Q: How does a binder cover exposed hydrophobic side chains while accommodating the charged and polar groups around them? That is the problem at this site on an ankyrin repeat domain-containing protein from Paenibacillaceae.

The target sequence is: MNWLEISKSKDVEQVRAAIGVLDINEQDNRGRTPLMLFLTNRMPTEAIRCLLGSRPDLEVEDKLGDTALKKAVKFKQIEAIQLLIEHGVKLDAPLEFRPVPGTQRDVIRT

The starting minibinder is: SLREIRRLAREFRRAIRKGDLEEAKKILDEFRDLFIKNGSSKRFSIRMFAKMLRIYYKKKKIEEELEALKQ

Predicted structure:
């Protein structure tokens, strides 16, 4: 059982069975996460909702620099876009920037 | 509110025409925040938001390619 096989199955029960067993943030040799595979293979919306319920990292980029949101937009997955937004996805890759203020000390302002 | 959403859509189109991608991204962030605040309202069309995102990503890619050619 692996995420690629599950992403082709259209079987939401296989997704439920894999959660807690497989690494939900695993990246393949192209940098793709299970969420990206589900979008690319057009898994049913319920499967995507199930995966999102496990709180995967939505900001992972594949080797092309694409996040799950960019994949969903590219493949016109309207319901997935809605779900991603509801789960707090960022609309573009954040700039690498200075550490967040607070006890991190010294946060340099440059 | 629906008036705020319509204003943002107009401003987004204007920013895209001017090539001001920083403003366009800011408008997308405001649009997302209104979508979340309104809770998937039918009048806040996810399809319009998806179209704006696609336009933004396409325009940004073109600018990145043009910048790469300037070296």
């Amino acid at each position: 059982m692996n995420w690629l096989e599950i992403s082709k199955s259209k079987d939401v029960e296989q997704v439920r069975a894999a959660i807690g067993v497989l690494d939900i943030n695993e990246q393949d040799n192209r940098g793709r996460t299970p969420l990206m595979l589900f979008l690319t293979n057009r898994m049913p919306t319920e499967a995507i909702r199930c995966l999102l319920g496990s709180r995967p990292d939505l900001e992972v980029e594949d080797k092309l620099g694409d996040t799950a949101l960019k994949k969903a937009v590219k493949f016109k997955q309207i319901e997935a876009i809605q779900l991603l937004i509801e789960h707090g996805v960022k609309l573009d890759a954040p700039l690498e920037f200075r550490p967040v203020p607070g006890t991190q000390r010294d946060v340099i302002r440059t | 509110s629906l008036r705020e959403i319509r204003r943002l859509a107009r401003e987004f189109r204007r920013a895209i025409r001017k090539g001001d991608l920083e403003e366009a991204k800011k408008i997308l962030d405001e649009f997302r925040d209104l979508f979340i605040k309104n809770g998937s309202s039918k009048r806040f069309s996810i399809r319009m938001f998806a179209k704006m995102l696609r336009i933004y990503y396409k325009k940004k890619k073109i600018e990145e390619e043009l910048e790469a050619l300037k070296q």

A: It begins by laying its second and third helices against the site. Every structure and binding effect here comes from computation rather than experiment. Each round makes swaps in the incumbent, the best binder so far.

Q: Binder Arg32, in helix 2, rests on target Leu91, while Leu53 and Arg54, in helix 3, meet target Val73. How is binding affected by R32V/L53Y/R54M?

A: Very negatively, in the prediction. No reliable pose emerges. Three contact residues change together, so none can be singled out.

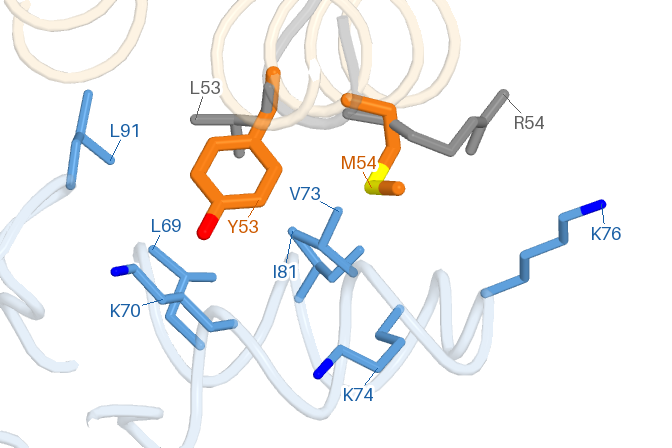
L53Y/R54M is overlaid on the earlier pose near target Val73 and Leu91, with old side chains gray, new ones orange and target residues blue. Throughout, dashed lines are the polar contacts of just the one model drawn; the text goes by what most predictions agree on, which may be fewer bonds.

Q: Binder Lys25, in helix 2, lies against target Asp92. Does K25L push affinity up or down?

A: Predicted affinity goes far up, making this the incumbent. Leu25 still touches target Asp92, binder Tyr56 and Lys60 now pack there too, and binder Arg32 reaches target Ile85. Losing a lysine beside an aspartate looks costly, but leucine may let its neighbors settle closer.

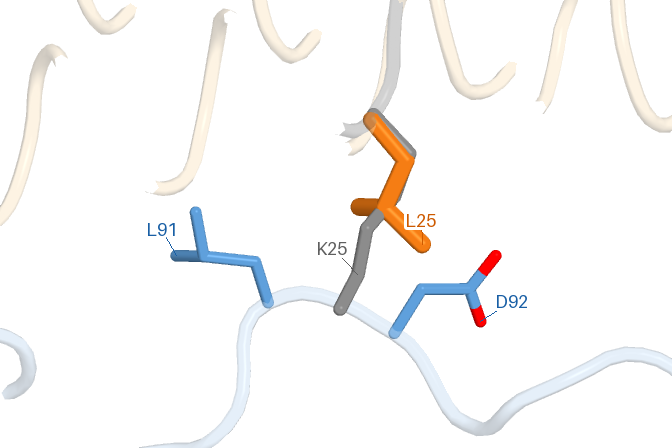
K25L is shown in the new pose beside target Leu91 and Asp92.

Q: Binder Arg54 touches target Val73, Lys60 in helix 3 forms a salt bridge with target Asp92, and terminal Gln71 grazes target Val100. Does R54Y/K60Y/Q71R strengthen binding?

A: No, modelled binding gets much weaker. Tyr54 keeps its partner, but the pose shifts, Tyr60 moves to target Pro94, and binder Tyr56 leaves target Asp92. Losing the charge pair plausibly contributes.

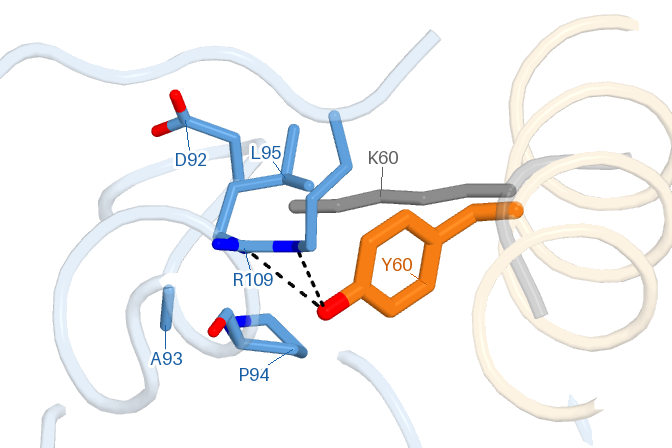
K60Y appears with target Asp92, Pro94 and Leu95.

Q: Binder Phe35, in helix 2, sits against target Gln82 and Ile85. Is the F35Y variant stronger or weaker than the incumbent?

A: Much weaker, as computed, with no dependable pose. The added hydroxyl may be hard to accommodate in this particular sequence, though no contacts are available to explain it.

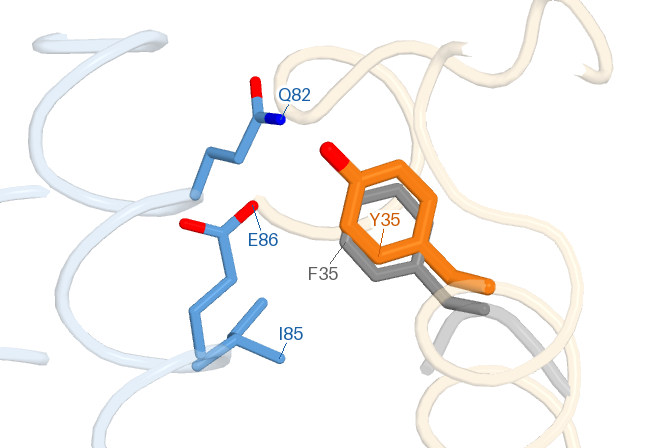
F35Y is overlaid on the earlier pose beside target Gln82, Ile85 and Glu86.

Q: In binder helix 3, Ala50 brushes target Val73, Ile78 and Ile81, while the binder's Lys70 has no steady partner. What does A50M/K70P do to binding?

A: It is predicted to hurt badly. Met50 reaches target Ile81, but the binder shifts, losing packing on target Ile85 and Leu91. Methionine's bulk could displace the helix, or proline could disturb its end.

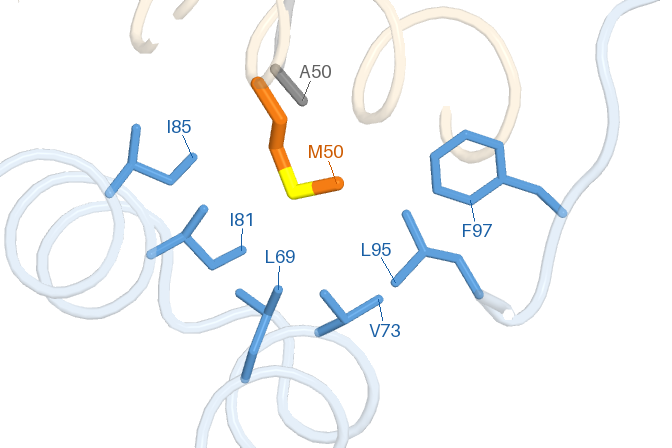
A50M is shown in the new pose near target Val73, Ile81 and Ile85.

Q: Binder Leu28, in helix 2, grazes target Leu91, Arg32 covers target Ile85 and Leu91, and Lys60 pairs with target Asp92. Which way does L28I/R32M/K60H move affinity?

A: Far down, by the prediction. The binder sits differently, with Met32 on target Lys76 and Ile78, and His60 unpartnered. Histidine, mostly neutral, probably replaces lysine poorly, though its effect isn't isolated.

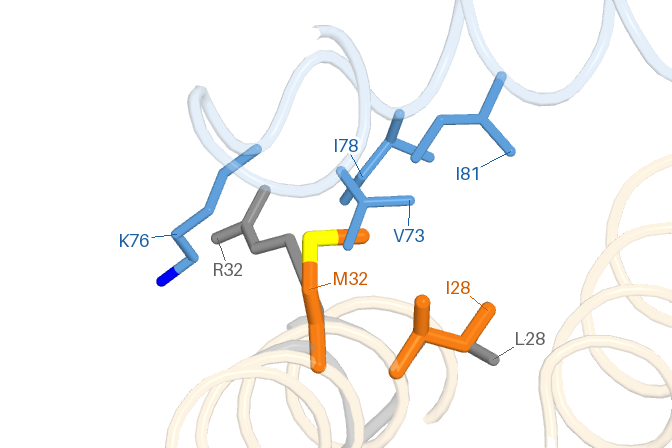
L28I/R32M is shown in the new pose near target Lys76 and Ile78.

Q: Binder Tyr57, in helix 3, lies on target Lys70 and Val73 and hydrogen-bonds to the backbone of target Leu91. Does Y57Q tighten binding?

A: No, computed binding is far weaker, and the pose becomes uncertain. Glutamine can hydrogen-bond, but probably lacks the reach and broad packing surface of tyrosine.

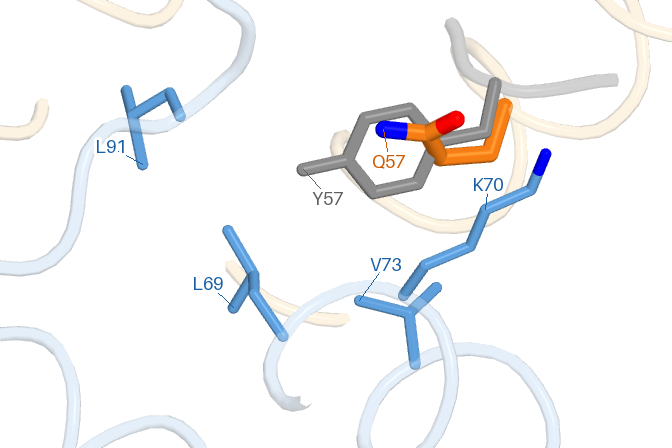
Y57Q appears with target Lys70, Val73 and Leu91.

Q: Binder Tyr56, next door, touches and hydrogen-bonds to target Asp92. Is Y56F a stronger or weaker binder?

A: Weaker, the prediction says. Phe56 keeps the packing without the hydrogen bond. Since only the hydroxyl is removed, that bond likely accounts for the difference.

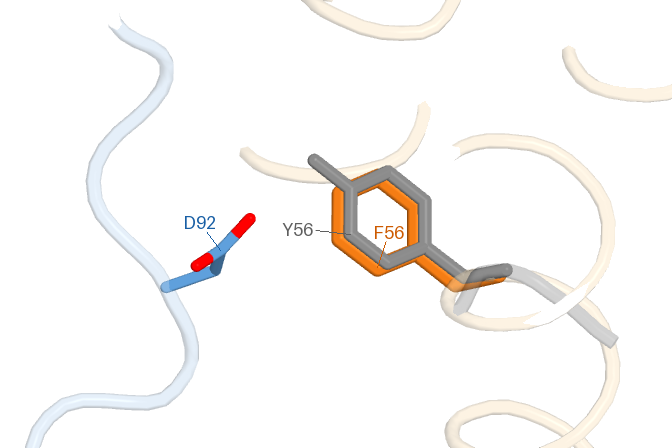
Y56F appears beside target Asp92.

Q: In binder helix 3, Arg54 leans on target Val73, and Ile62 has no lasting target contact. How does binding respond to R54G/I62R?

A: Very poorly, as modelled. The pose shifts, and neither new residue holds the target. Glycine may loosen the helix, or Arg62 may disturb the binder's own packing; this round cannot separate them.

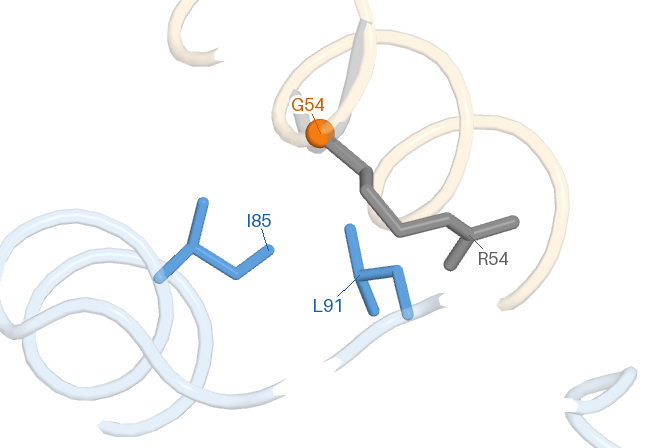
R54G is shown in the new pose with target Ile85 and Leu91.

Q: Binder Leu28 skims target Leu91, and Lys60 bridges to target Asp92. Would you expect L28K/K60R to raise or lower affinity?

A: The expected affinity falls sharply, with no trustworthy pose. Arginine preserves the positive charge, so putting lysine near a hydrophobic patch is a reasonable suspect, but either swap could be responsible.

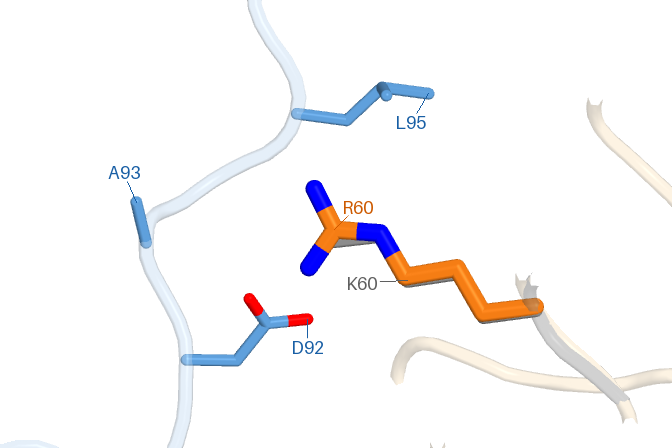
K60R is overlaid on the earlier pose near target Asp92, Ala93 and Leu95.

Q: Binder Ile5, in helix 1, has no steady target contact, Phe35 meets target Gln82 and Ile85, and loop residue Ser41 brushes target Gln82. Does I5L/F35Y/S41D strengthen binding?

A: Yes, predicted binding improves, and this becomes the incumbent. Tyr35 hydrogen-bonds to target Gln82 while staying on Ile85. Binder Leu5 and Asp41 make no steady target contact, yet F35Y alone does badly, so one or both may help position the ring.

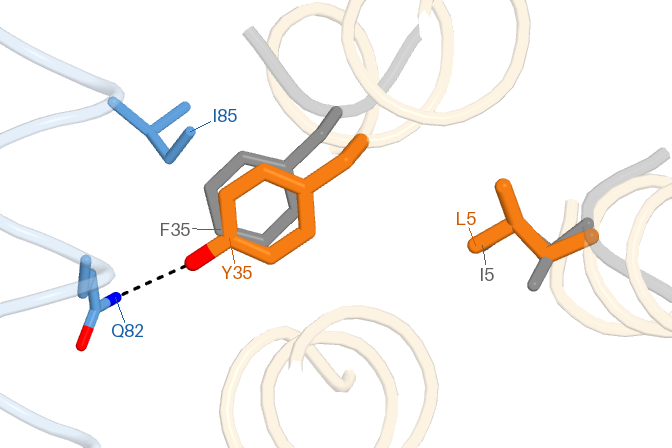
F35Y and I5L appear with target Gln82 and Ile85.

Q: Binder Leu25 touches target Asp92, and Arg47, in helix 3, just reaches target Ile78. Is L25N/R47L stronger or weaker than the new incumbent?

A: Far weaker, as computed. The binder adopts another pose, with Asn25 disengaged and Leu47 on target Val73. Removing one hydrophobic contact and offering another may favor a poorer arrangement.

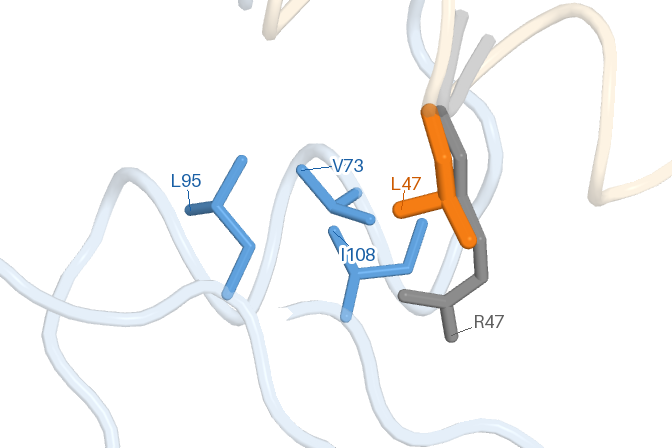
R47L is shown in the new pose near target Val73, Leu95 and Ile108.

Q: Binder Tyr35 and Tyr57 both pack at the interface, hydrogen-bonding to target Gln82 and Leu91 respectively. How is binding affected by Y35K/Y57V?

A: Very negatively, in the model, which cannot place the binder reliably. Losing both rings and their hydroxyls probably removes too much of the fit.

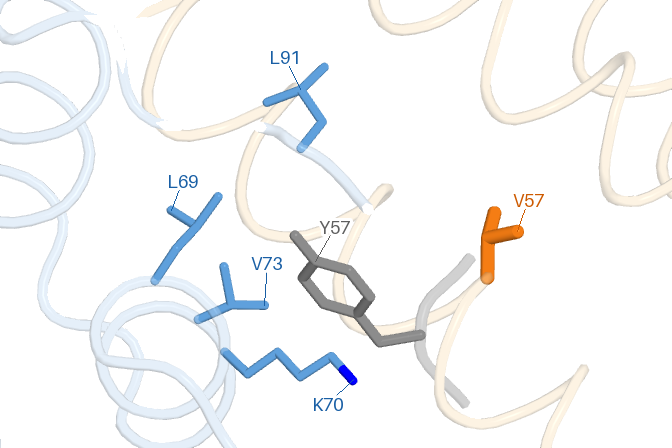
Y57V is overlaid on the earlier pose near target Lys70, Val73 and Leu91.

Q: Binder Asp29, in helix 2, grazes target Leu91, and Tyr56 bonds to target Asp92. Does D29S/Y56W send affinity up or down?

A: Steeply down, by the prediction. Trp56 hardly reaches target Asp92. In the shifted pose, binder Leu53 gains target Leu69, but binder Tyr57 loses its backbone bond and Lys60 its salt bridge. The larger ring may disrupt this polar cluster.

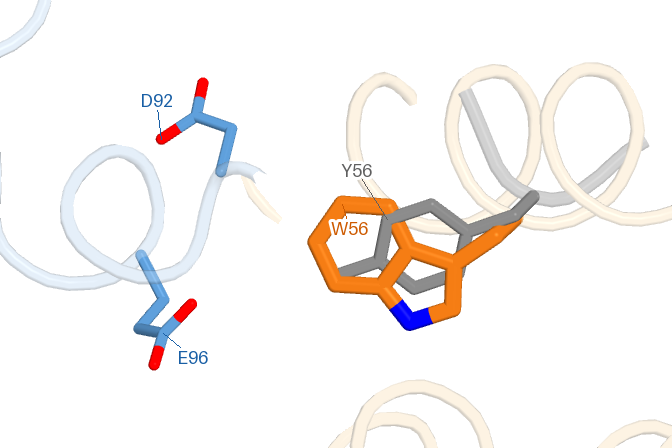
Y56W appears with target Asp92 and Glu96.

Q: In binder helix 2, Leu34 has no steady target partner, and Ile36 now only brushes target Ile85. Does L34V/I36L improve binding?

A: Yes, modelled binding strengthens, and both swaps join the incumbent. Leu36 settles against target Ile85 and Glu86, while Val34 stays off the interface. Leucine branches farther from the backbone, which may improve the fit, though Val34 could contribute indirectly.

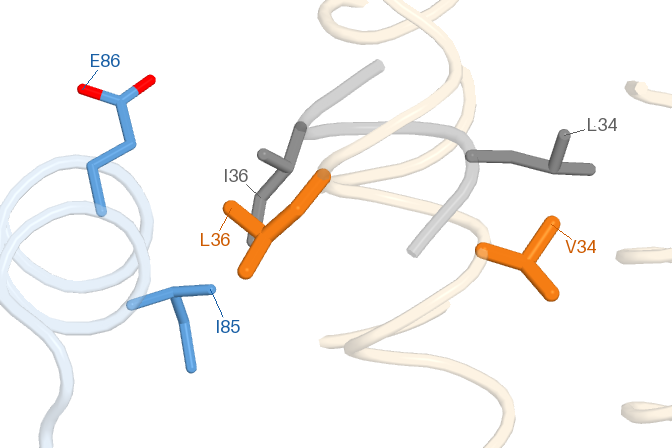
L34V/I36L appears with target Ile85 and Glu86.

Q: Binder Tyr56 engages target Asp92, and Tyr57 engages target Lys70, Val73 and Leu91. Is Y56H/Y57I stronger or weaker?

A: Much weaker in the prediction, with no convincing pose. Both replacements probably fall short of the partners that the tyrosine hydroxyls reach.

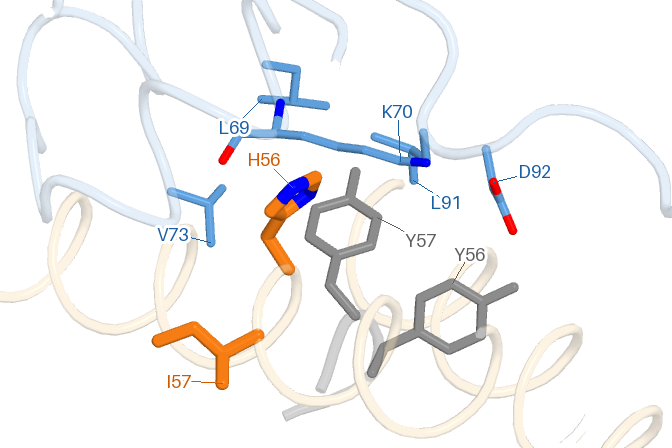
Y56H/Y57I is overlaid on the earlier pose near target Val73, Leu91 and Asp92.

Q: The binder's Glu23, in helix 2, and its Glu63 and Lys70, in helix 3, lack stable target contacts. How does E23R/E63Q/K70N affect binding?

A: It doesn't, really, as computed, so the incumbent stays. The replacements also remain unengaged, which probably explains why the charge changes are tolerated.

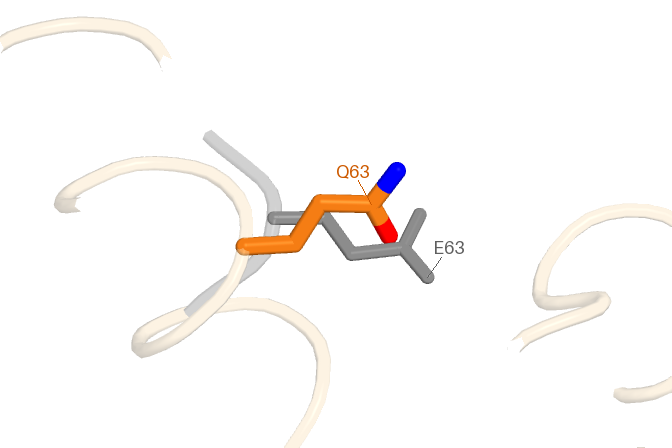
E63Q is shown with no target residue close enough to draw.

Q: Binder Lys59, in helix 3, has no regular target partner, like Glu63. Does K59A/E63Q push affinity up or down?

A: Neither direction, the prediction suggests, and the swaps are not kept. Neither new residue engages the target, so there seems little to gain or lose.

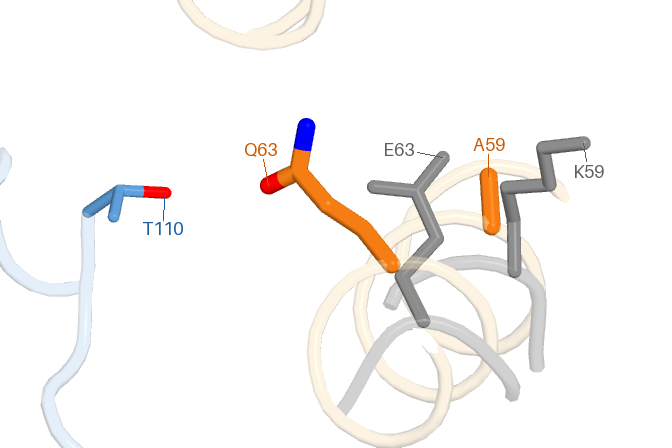
K59A/E63Q appears with target Thr110.

Q: In binder helix 3, Ser45 makes no steady target contact, and Arg54 rests on target Val73. Does S45A/R54G strengthen binding?

A: No, predicted binding stays about the same, and the incumbent stands. Gly54 only grazes target Val73, so arginine's packing appears dispensable here. That casts suspicion on I62R in the earlier pairing, unless helix-friendly Ala45 is compensating for the glycine.

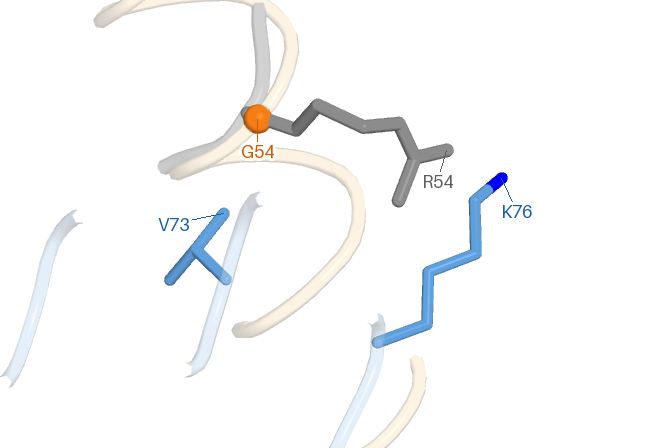
R54G appears beside target Val73 and Lys76.

Q: Which design comes out best overall?

A: The one carrying I5L/K25L/L34V/F35Y/I36L/S41D, predicted to bind far better than the start, with a confidently modelled interface.

Its sequence is: SLRELRRLAREFRRAIRKGDLEEALKILDEFRDVYLKNGSDKRFSIRMFAKMLRIYYKKKKIEEELEALKQ

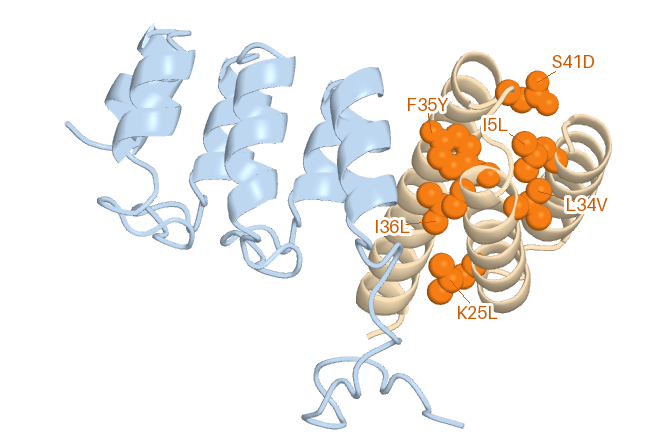
The whole final complex shows the target in pale blue, the binder in pale orange and the side chains changed from the start as orange spheres.

Q: What does this target want from a binder?

A: The predictions favor hydrophobic packing bordered by well-placed polar groups. Binder Ile46, Phe49 and Leu53 cover target Ile78, Ile85, Leu91 and Val73, while binder Arg32 and Leu36 add packing on target Ile85. Binder Tyr35 supplies a hydrogen bond to target Gln82, but is favored only alongside I5L/S41D.

Around target Asp92, they favor binder Leu25 for packing, Tyr56 for its hydroxyl and Lys60 for its charge. Binder Tyr57 joins ring packing to a backbone hydrogen bond, and every variant replacing it fares much worse. Binder Glu64 also pairs with target Arg98, though no round tests that.

The predictions argue against replacing those tyrosines, disturbing the cluster around target Asp92, or gaining one hydrophobic contact at the cost of the pose. Binder positions 23, 59 and 63 tolerate the swaps tried, but a residue that misses the target may still matter to those that touch it.